Engineer: What surface of TonB, an energy transducer from a Deltaproteobacteria bacterium, does this antibody Fv cover?

The target sequence: MARKLGLEGKVVVSFLLTKQGEVKEIRIEESSSHKLLDENAVDTIKKCSSLFPVPPTDVKVRLPISYRLERAFKE

The starting design: VH: EVQLQESGAELMKPGASVKISCKATGYTVVEYPMEWIKQRPGHSLEWIGEIDQLVGREYYNEKVKGKVTFTADASSNTAYMQLSSLTSEDSAVYYCARSQFNDSYWGQGTTLTVSS VL: DIELTQSPATLSVTPGDSVSLSCRASQSILSLLHWYQQKSHESPRLLIKYASILESGIPSRFSGSGSGTDFTLSINSVETEDFGVYFCQQVFNYPLTFGGGTKLDIK

The two are predicted to dock like this:
Amino acid sequence: MARKLGLEGKVVVSFLLTKQGEVKEIRIEESSSHKLLDENAVDTIKKCSSLFPVPPTDVKVRLPISYRLERAFKE
Amino acid sequence: EVQLQESGAELMKPGASVKISCKATGYTVVEYPMEWIKQRPGHSLEWIGEIDQLVGREYYNEKVKGKVTFTADASSNTAYMQLSSLTSEDSAVYYCARSQFNDSYWGQGTTLTVSS
Amino acid sequence: DIELTQSPATLSVTPGDSVSLSCRASQSILSLLHWYQQKSHESPRLLIKYASILESGIPSRFSGSGSGTDFTLSINSVETEDFGVYFCQQVFNYPLTFGGGTKLDIK
Repeated sequence: MARKLGLEGKVVVSFLLTKQGEVKEIRIEESSSHKLLDENAVDTIKKCSSLFPVPPTDVKVRLPISYRLERAFKE
Repeated sequence: EVQLQESGAELMKPGASVKISCKATGYTVVEYPMEWIKQRPGHSLEWIGEIDQLVGREYYNEKVKGKVTFTADASSNTAYMQLSSLTSEDSAVYYCARSQFNDSYWGQGTTLTVSS
Repeated sequence: DIELTQSPATLSVTPGDSVSLSCRASQSILSLLHWYQQKSHESPRLLIKYASILESGIPSRFSGSGSGTDFTLSINSVETEDFGVYFCQQVFNYPLTFGGGTKLDIK
């Protein structure tokens, strides 16, 4: 399980979602400046690719991803 | 098995340019970030930057901006770092490395000597 | 840029001693710190990931602790193959940076 690190930031990614339901051409349009967040954003898109609604035609998606942890007291 | 094999030692004159290669086996080089690290004799390691061709990103340490260019070639499965306008301060061992997702693979290092 | 300050610069010990090496960050880096070992004429070897996670294949006498700004690499009962230079690296923010290193020498 990944650690709860309190790392916050915004990553803007883009990708092509094909009419076959495939995710291609993932790009980072705006970096969070945190290597871990940028890598996690790309990995999340790859792992969630089967969960996107399949479009009737290929579409380019631009997705802002905000990493804001709910305030939890860490022991 | 993942391995990174760098090009051989280089002896260069000031003002020249050099291109150091890092050939990957055991994985597809353009699918993972490739980092480059410099180590001058008796000094610490210095992160030069990384190329992530999968997502169209290159990051250069500001200290090397304008001196260093990263590329990667899918057909030969090789990453490259080019250094330009060489000076004696560029004399160092240069490593390529892959460390994404808790992996740690390092090339053997390329020794660059710049002398008049 | 985030500075990492390692201390001491050199540590001389006898095999069998237990030692602790310090790495201090100029700002909080959470737990996003790695430890490397470099022996003479070799590439660095990753020992500890994310402050405390032991890399596969690394002996259990190595351990790491800390978070925020203060981090420690511990070696329980140093062996002769452990002599070399140890570096910390922050992987929190670009540009990634390394500490200046601690040389572990035989006494």

Analyst: It covers a helix running from Lys35 to Asp43, the preceding loop, a strand around Ile28 and a hydrophobic patch at Leu5 and Leu7. Numbering is sequential along each chain. All structures and binding effects here are predicted, not measured.

Engineer: For the first step, how would you categorise light-chain I53A?

Analyst: Affinity-neutral, by prediction. Neither isoleucine nor alanine at this CDR-L2 position holds a steady target contact. Light-chain Tyr50 gains packing on target Leu5, to no evident benefit.

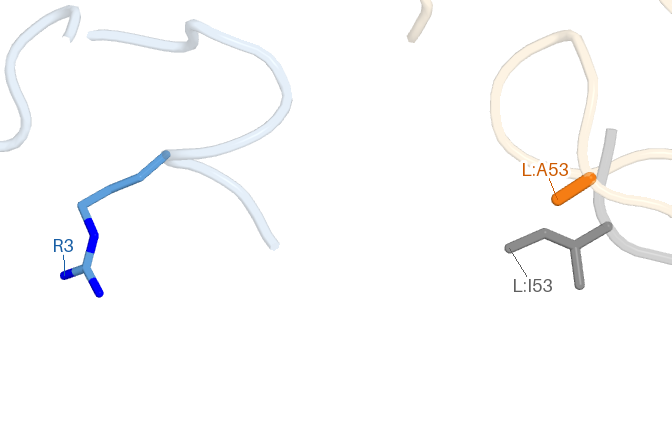
Light-chain I53A near target Arg3, with the old side chain gray, the new one orange and target residues blue. Only one of the repeated predictions is pictured each time, with dashes for its possible hydrogen bonds; the discussion ignores those that don't recur across predictions.

Engineer: What would you expect light-chain I53Y to do to binding?

Analyst: Probably nothing. Tyrosine finds no steady partner either, and the same Tyr50 contact appears. Size seems to matter little here, and the starting design remains the current lead.

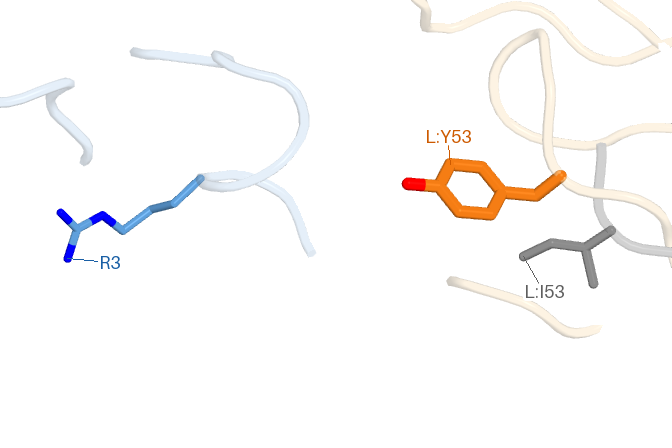
Light-chain I53Y near target Arg3.

Engineer: Do light-chain L32F and Y94V together help or hurt?

Analyst: They are predicted to hurt, and no reliable binding arrangement emerges. In the current lead, Leu32 in CDR-L1 rests on target Leu5 and Leu7. Tyr94 in CDR-L3 lies against target Ser33 and Lys35, with a backbone-to-backbone hydrogen bond to Ser33. Either substitution could be responsible.

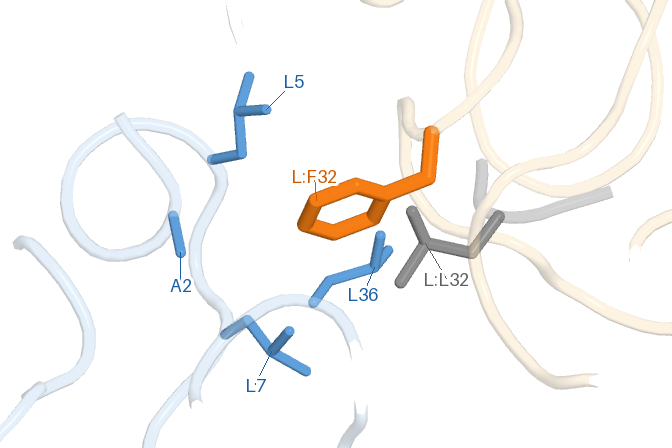
Light-chain L32F with target Leu5, Leu7 and Leu36.

Engineer: How would you categorise light-chain Y94W?

Analyst: Computed as affinity-neutral. Tryptophan keeps the packing on target Ser33 and Lys35, so another large aromatic seems acceptable. Heavy-chain Leu54 gains contact with target Lys46, but the backbone bonds to target Ser33 and Ile28 disappear, and heavy-chain Glu50 nears the like-charged target Glu39. Tyrosine stays.

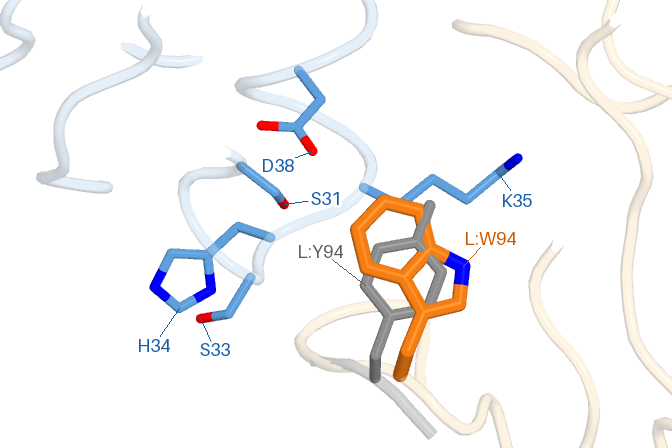
Light-chain Y94W with target Ser33, His34 and Lys35.

Engineer: What do you expect from light-chain L30I with Y94H?

Analyst: Probably weaker binding. Leu30 in CDR-L1 normally shares the target's Leu5 and Leu7 patch with Leu32, but this variant cannot be placed with confidence. Isoleucine branches closer to the backbone and histidine offers a smaller ring; their effects cannot be separated.

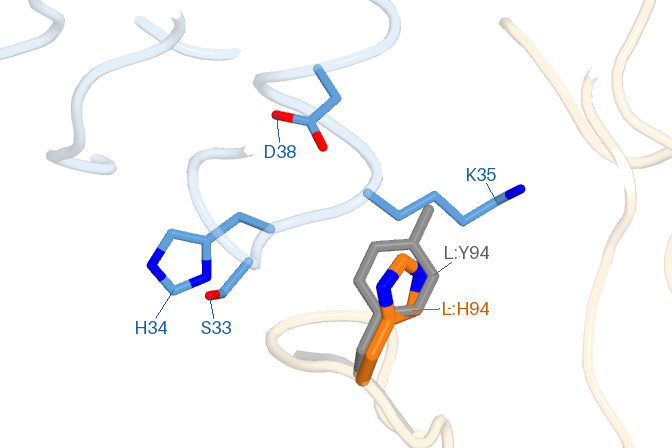
Light-chain Y94H with target Ser33, His34 and Lys35.

Engineer: Does heavy-chain Q100N help or hurt?

Analyst: Neither, in the predictions. Gln100 in CDR-H3 leans on target Glu39, while the shorter asparagine only grazes it. That contact apparently contributes little, and the current lead stands.

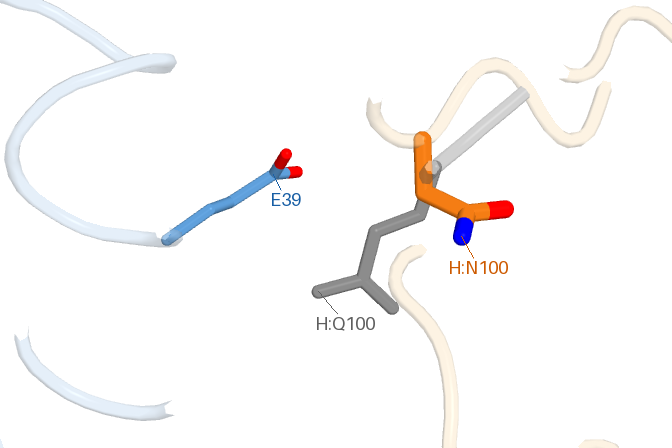
Heavy-chain Q100N beside target Glu39.

Engineer: Which category fits light-chain L30W?

Analyst: Affinity-reducing, as modelled. Leucine fits against target Leu5 and Leu7, whereas tryptophan leaves the complex without a dependable arrangement. The bulky ring may not suit this patch, hydrophobic though both are.

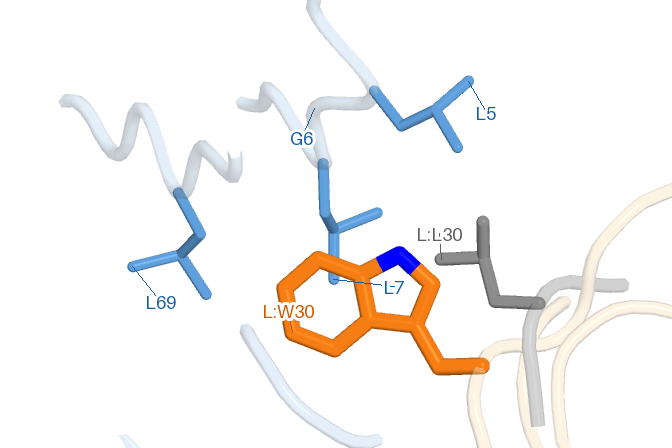
Light-chain L30W with target Leu5, Gly6 and Leu7.

Engineer: What might heavy-chain L54S do to binding strength?

Analyst: Probably strengthen it, so this becomes the current lead. Leu54 in CDR-H2 only brushes target Ile26 and Lys46, and serine brushes Ile26 alone. The contacts don't explain the gain, though a small polar residue may suit a position where leucine has little to bury itself against.

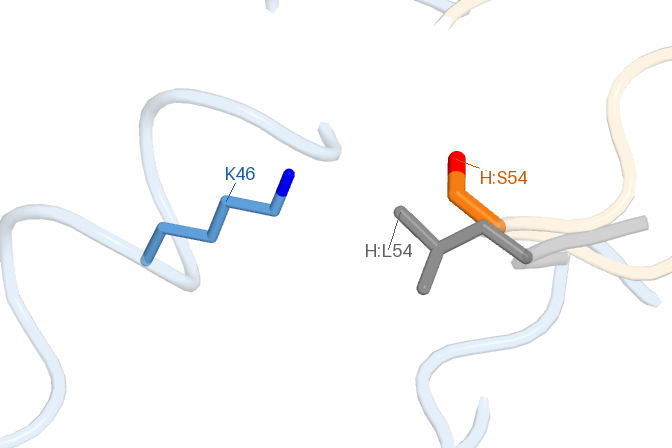
Heavy-chain L54S near target Lys46.

Engineer: Does light-chain Y50T help or hurt?

Analyst: It is expected to hurt. In the current lead, this CDR-L2 tyrosine sits against target Phe73, while threonine makes no lasting contact. Heavy-chain Gln100 also loses target Glu39, and heavy-chain Phe101 loses Asn40 and Asp43. The ring may therefore help seat CDR-H3 on the helix.

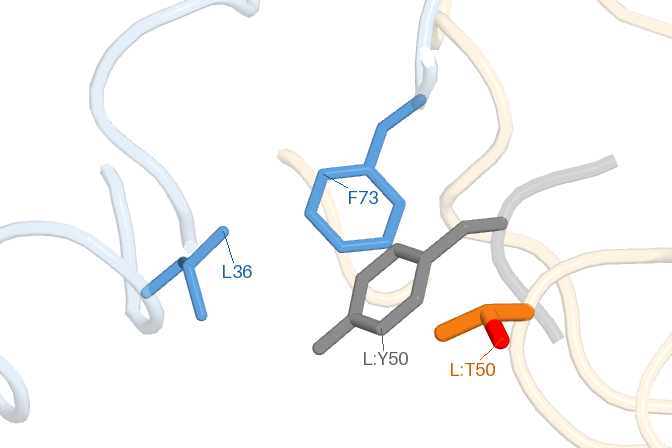
Light-chain Y50T with target Leu36 and Phe73.

Engineer: How would you categorise heavy-chain F101R?

Analyst: Predicted to be affinity-enhancing, and it is carried forward. Phenylalanine in CDR-H3 lies across target Leu36, Glu39, Asn40 and Asp43, with a backbone hydrogen bond to Glu39. Arginine keeps only the Asn40 packing but forms a salt bridge with Asp43. Matching this acidic face with a positive charge plausibly outweighs the lost contacts.

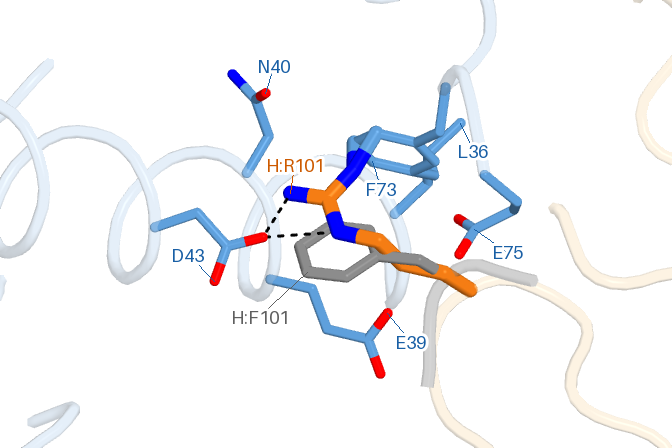
Heavy-chain F101R with target Leu36, Glu39, Asn40 and Asp43.

Engineer: What would you expect of heavy-chain V55W?

Analyst: Probably much weaker binding. Val55 in CDR-H2 nestles against target Arg27, Ile28 and Val42, its backbone hydrogen-bonded to that of Ile28. Tryptophan keeps the bond but trades Arg27 for Glu39. Since most contacts survive, they don't fully explain the drop; the ring may be too large between strand and helix.

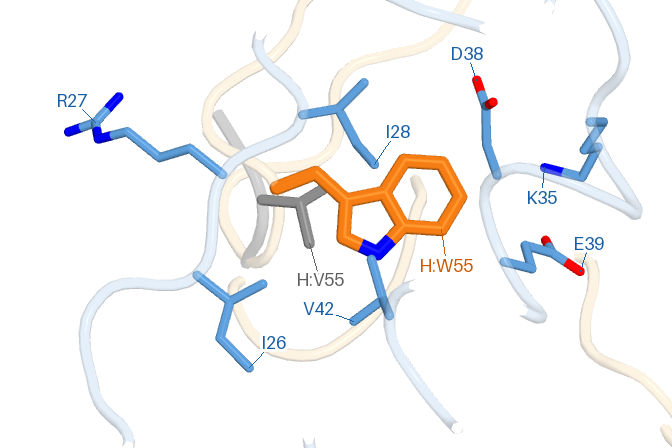
Heavy-chain V55W with target Arg27, Ile28, Glu39 and Val42.

Engineer: Does heavy-chain E50N help or hurt?

Analyst: It hurts badly in the predictions, leaving no credible placement on the target. Glu50 in CDR-H2 forms a salt bridge with target Lys35, which the shorter, uncharged asparagine cannot reproduce. That suggests the charge pair is an anchor.

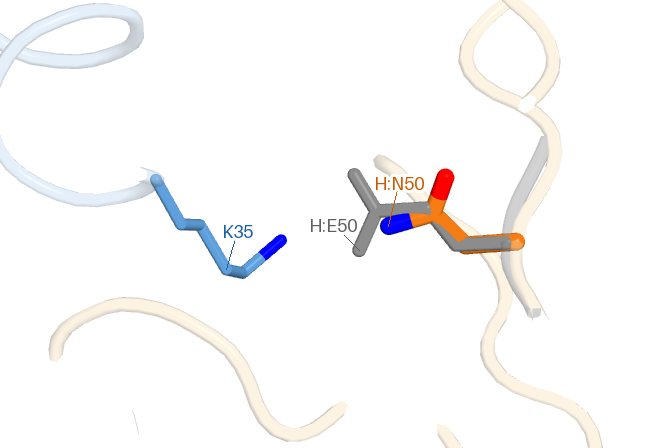
Heavy-chain E50N laid onto the earlier design's pose, beside target Lys35.

Engineer: Which category fits light-chain Y50F plus Y94R?

Analyst: Strongly affinity-reducing, as computed. Tyr50, now only skimming target Arg3, Leu36 and Phe73, becomes a phenylalanine resting on Leu36. Arg94 keeps the Ser33 backbone bond and Lys35 packing, and adds hydrogen bonds to target Ser31 and the Ser32 backbone, plus a salt bridge with Asp38. These gains don't account for the loss, and neither substitution can be singled out.

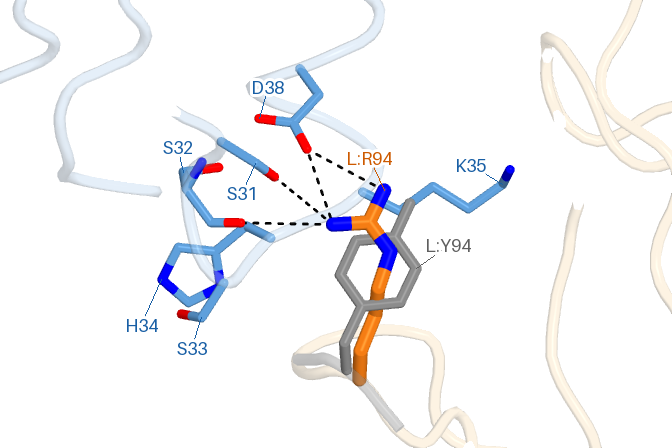
Light-chain Y94R with target Ser31, Ser33, Lys35 and Asp38.

Engineer: What should heavy-chain R57P with light-chain S31T do to binding?

Analyst: Probably weaken it. Proline in CDR-H2 touches target Ile28 as arginine does, but restricts the backbone. In CDR-L1, threonine loses serine's hydrogen bond to target Arg3 and only grazes Leu5. Either change might carry the cost.

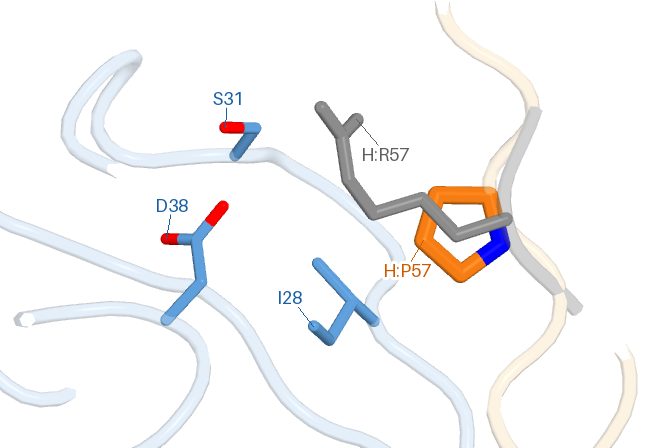
Heavy-chain R57P with target Ile28, Ser31 and Asp38.

Engineer: Do heavy-chain E50L and R101I help or hurt?

Analyst: They are modelled to hurt a great deal. Leu50 has no steady contact, and Ile101 moves from target Asn40 and Asp43 to Leu36 and Glu39. Both salt bridges, to Lys35 and Asp43, vanish. This agrees with the single substitutions at these positions, though their shares here are unknown.

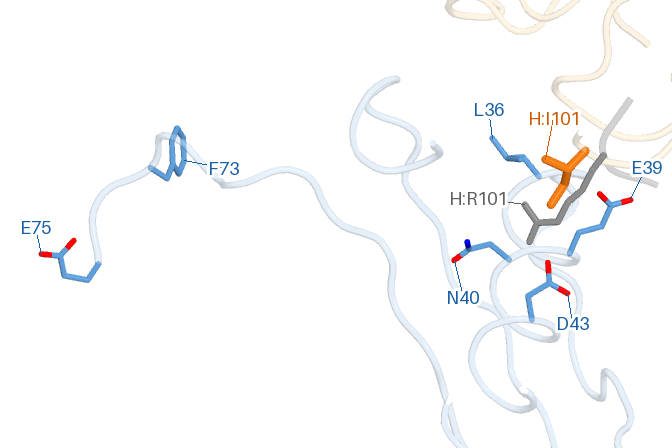
Heavy-chain R101I with target Leu36, Glu39, Asn40 and Asp43.

Engineer: How would you categorise heavy-chain Q100T with light-chain F92Y?

Analyst: Affinity-enhancing by prediction, so both enter the current lead. Threonine touches target Glu39 more lightly than glutamine. Tyr92 in CDR-L3 keeps phenylalanine's packing on target Leu7 and His34 and its backbone hydrogen bond to His34. Meanwhile heavy-chain Arg101 gains packing on Glu39 and a hydrogen bond to the target's Ala72 backbone. The benefit may be indirect, and neither substitution can take the credit alone.

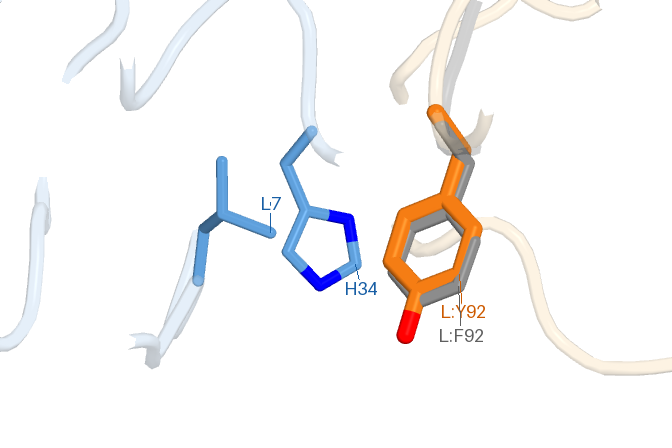
Light-chain F92Y with target Leu7 and His34.

Engineer: Which design is best overall?

Analyst: The one combining heavy-chain L54S, Q100T and F101R with light-chain F92Y. It is predicted to bind far better than the start, with a confidently modelled interface.

Its sequence: VH: EVQLQESGAELMKPGASVKISCKATGYTVVEYPMEWIKQRPGHSLEWIGEIDQSVGREYYNEKVKGKVTFTADASSNTAYMQLSSLTSEDSAVYYCARSTRNDSYWGQGTTLTVSS VL: DIELTQSPATLSVTPGDSVSLSCRASQSILSLLHWYQQKSHESPRLLIKYASILESGIPSRFSGSGSGTDFTLSINSVETEDFGVYFCQQVYNYPLTFGGGTKLDIK

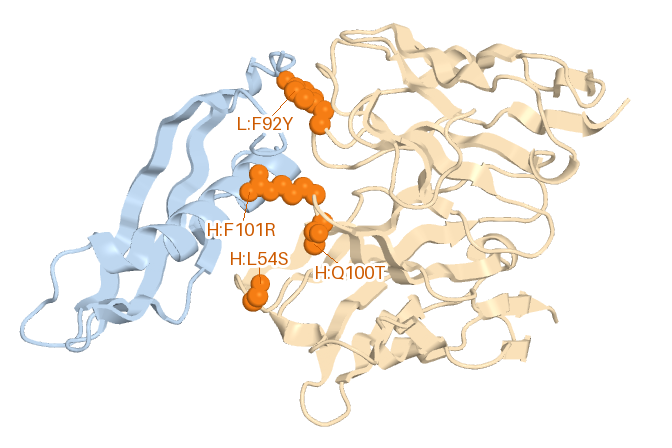
The final complex, with the target pale blue, the binder pale orange and side chains that differ from the start as orange spheres.

Engineer: So what does this target want from a binder?

Analyst: The predictions favor complementary charges along its helix: heavy-chain Glu50 opposite Lys35, and heavy-chain Arg101 opposite Asp43. They favor modest hydrophobic side chains elsewhere, with heavy-chain Val55 at target Ile28 and light-chain Leu30, alongside Leu32, on target Leu5 and Leu7.

Light-chain aromatics complete the modelled interface: Tyr50 at target Phe73, Tyr92 at His34, and tyrosine or tryptophan at position 94 against Ser33 and Lys35. Serine is preferred to leucine at heavy-chain 54, while light-chain 53 and heavy-chain 100 appear tolerant.

The predictions argue against removing either salt bridge, putting tryptophan at heavy-chain 55 or light-chain 30, or shrinking light-chain Tyr50 to threonine. Extra contacts alone are no guarantee of stronger predicted binding.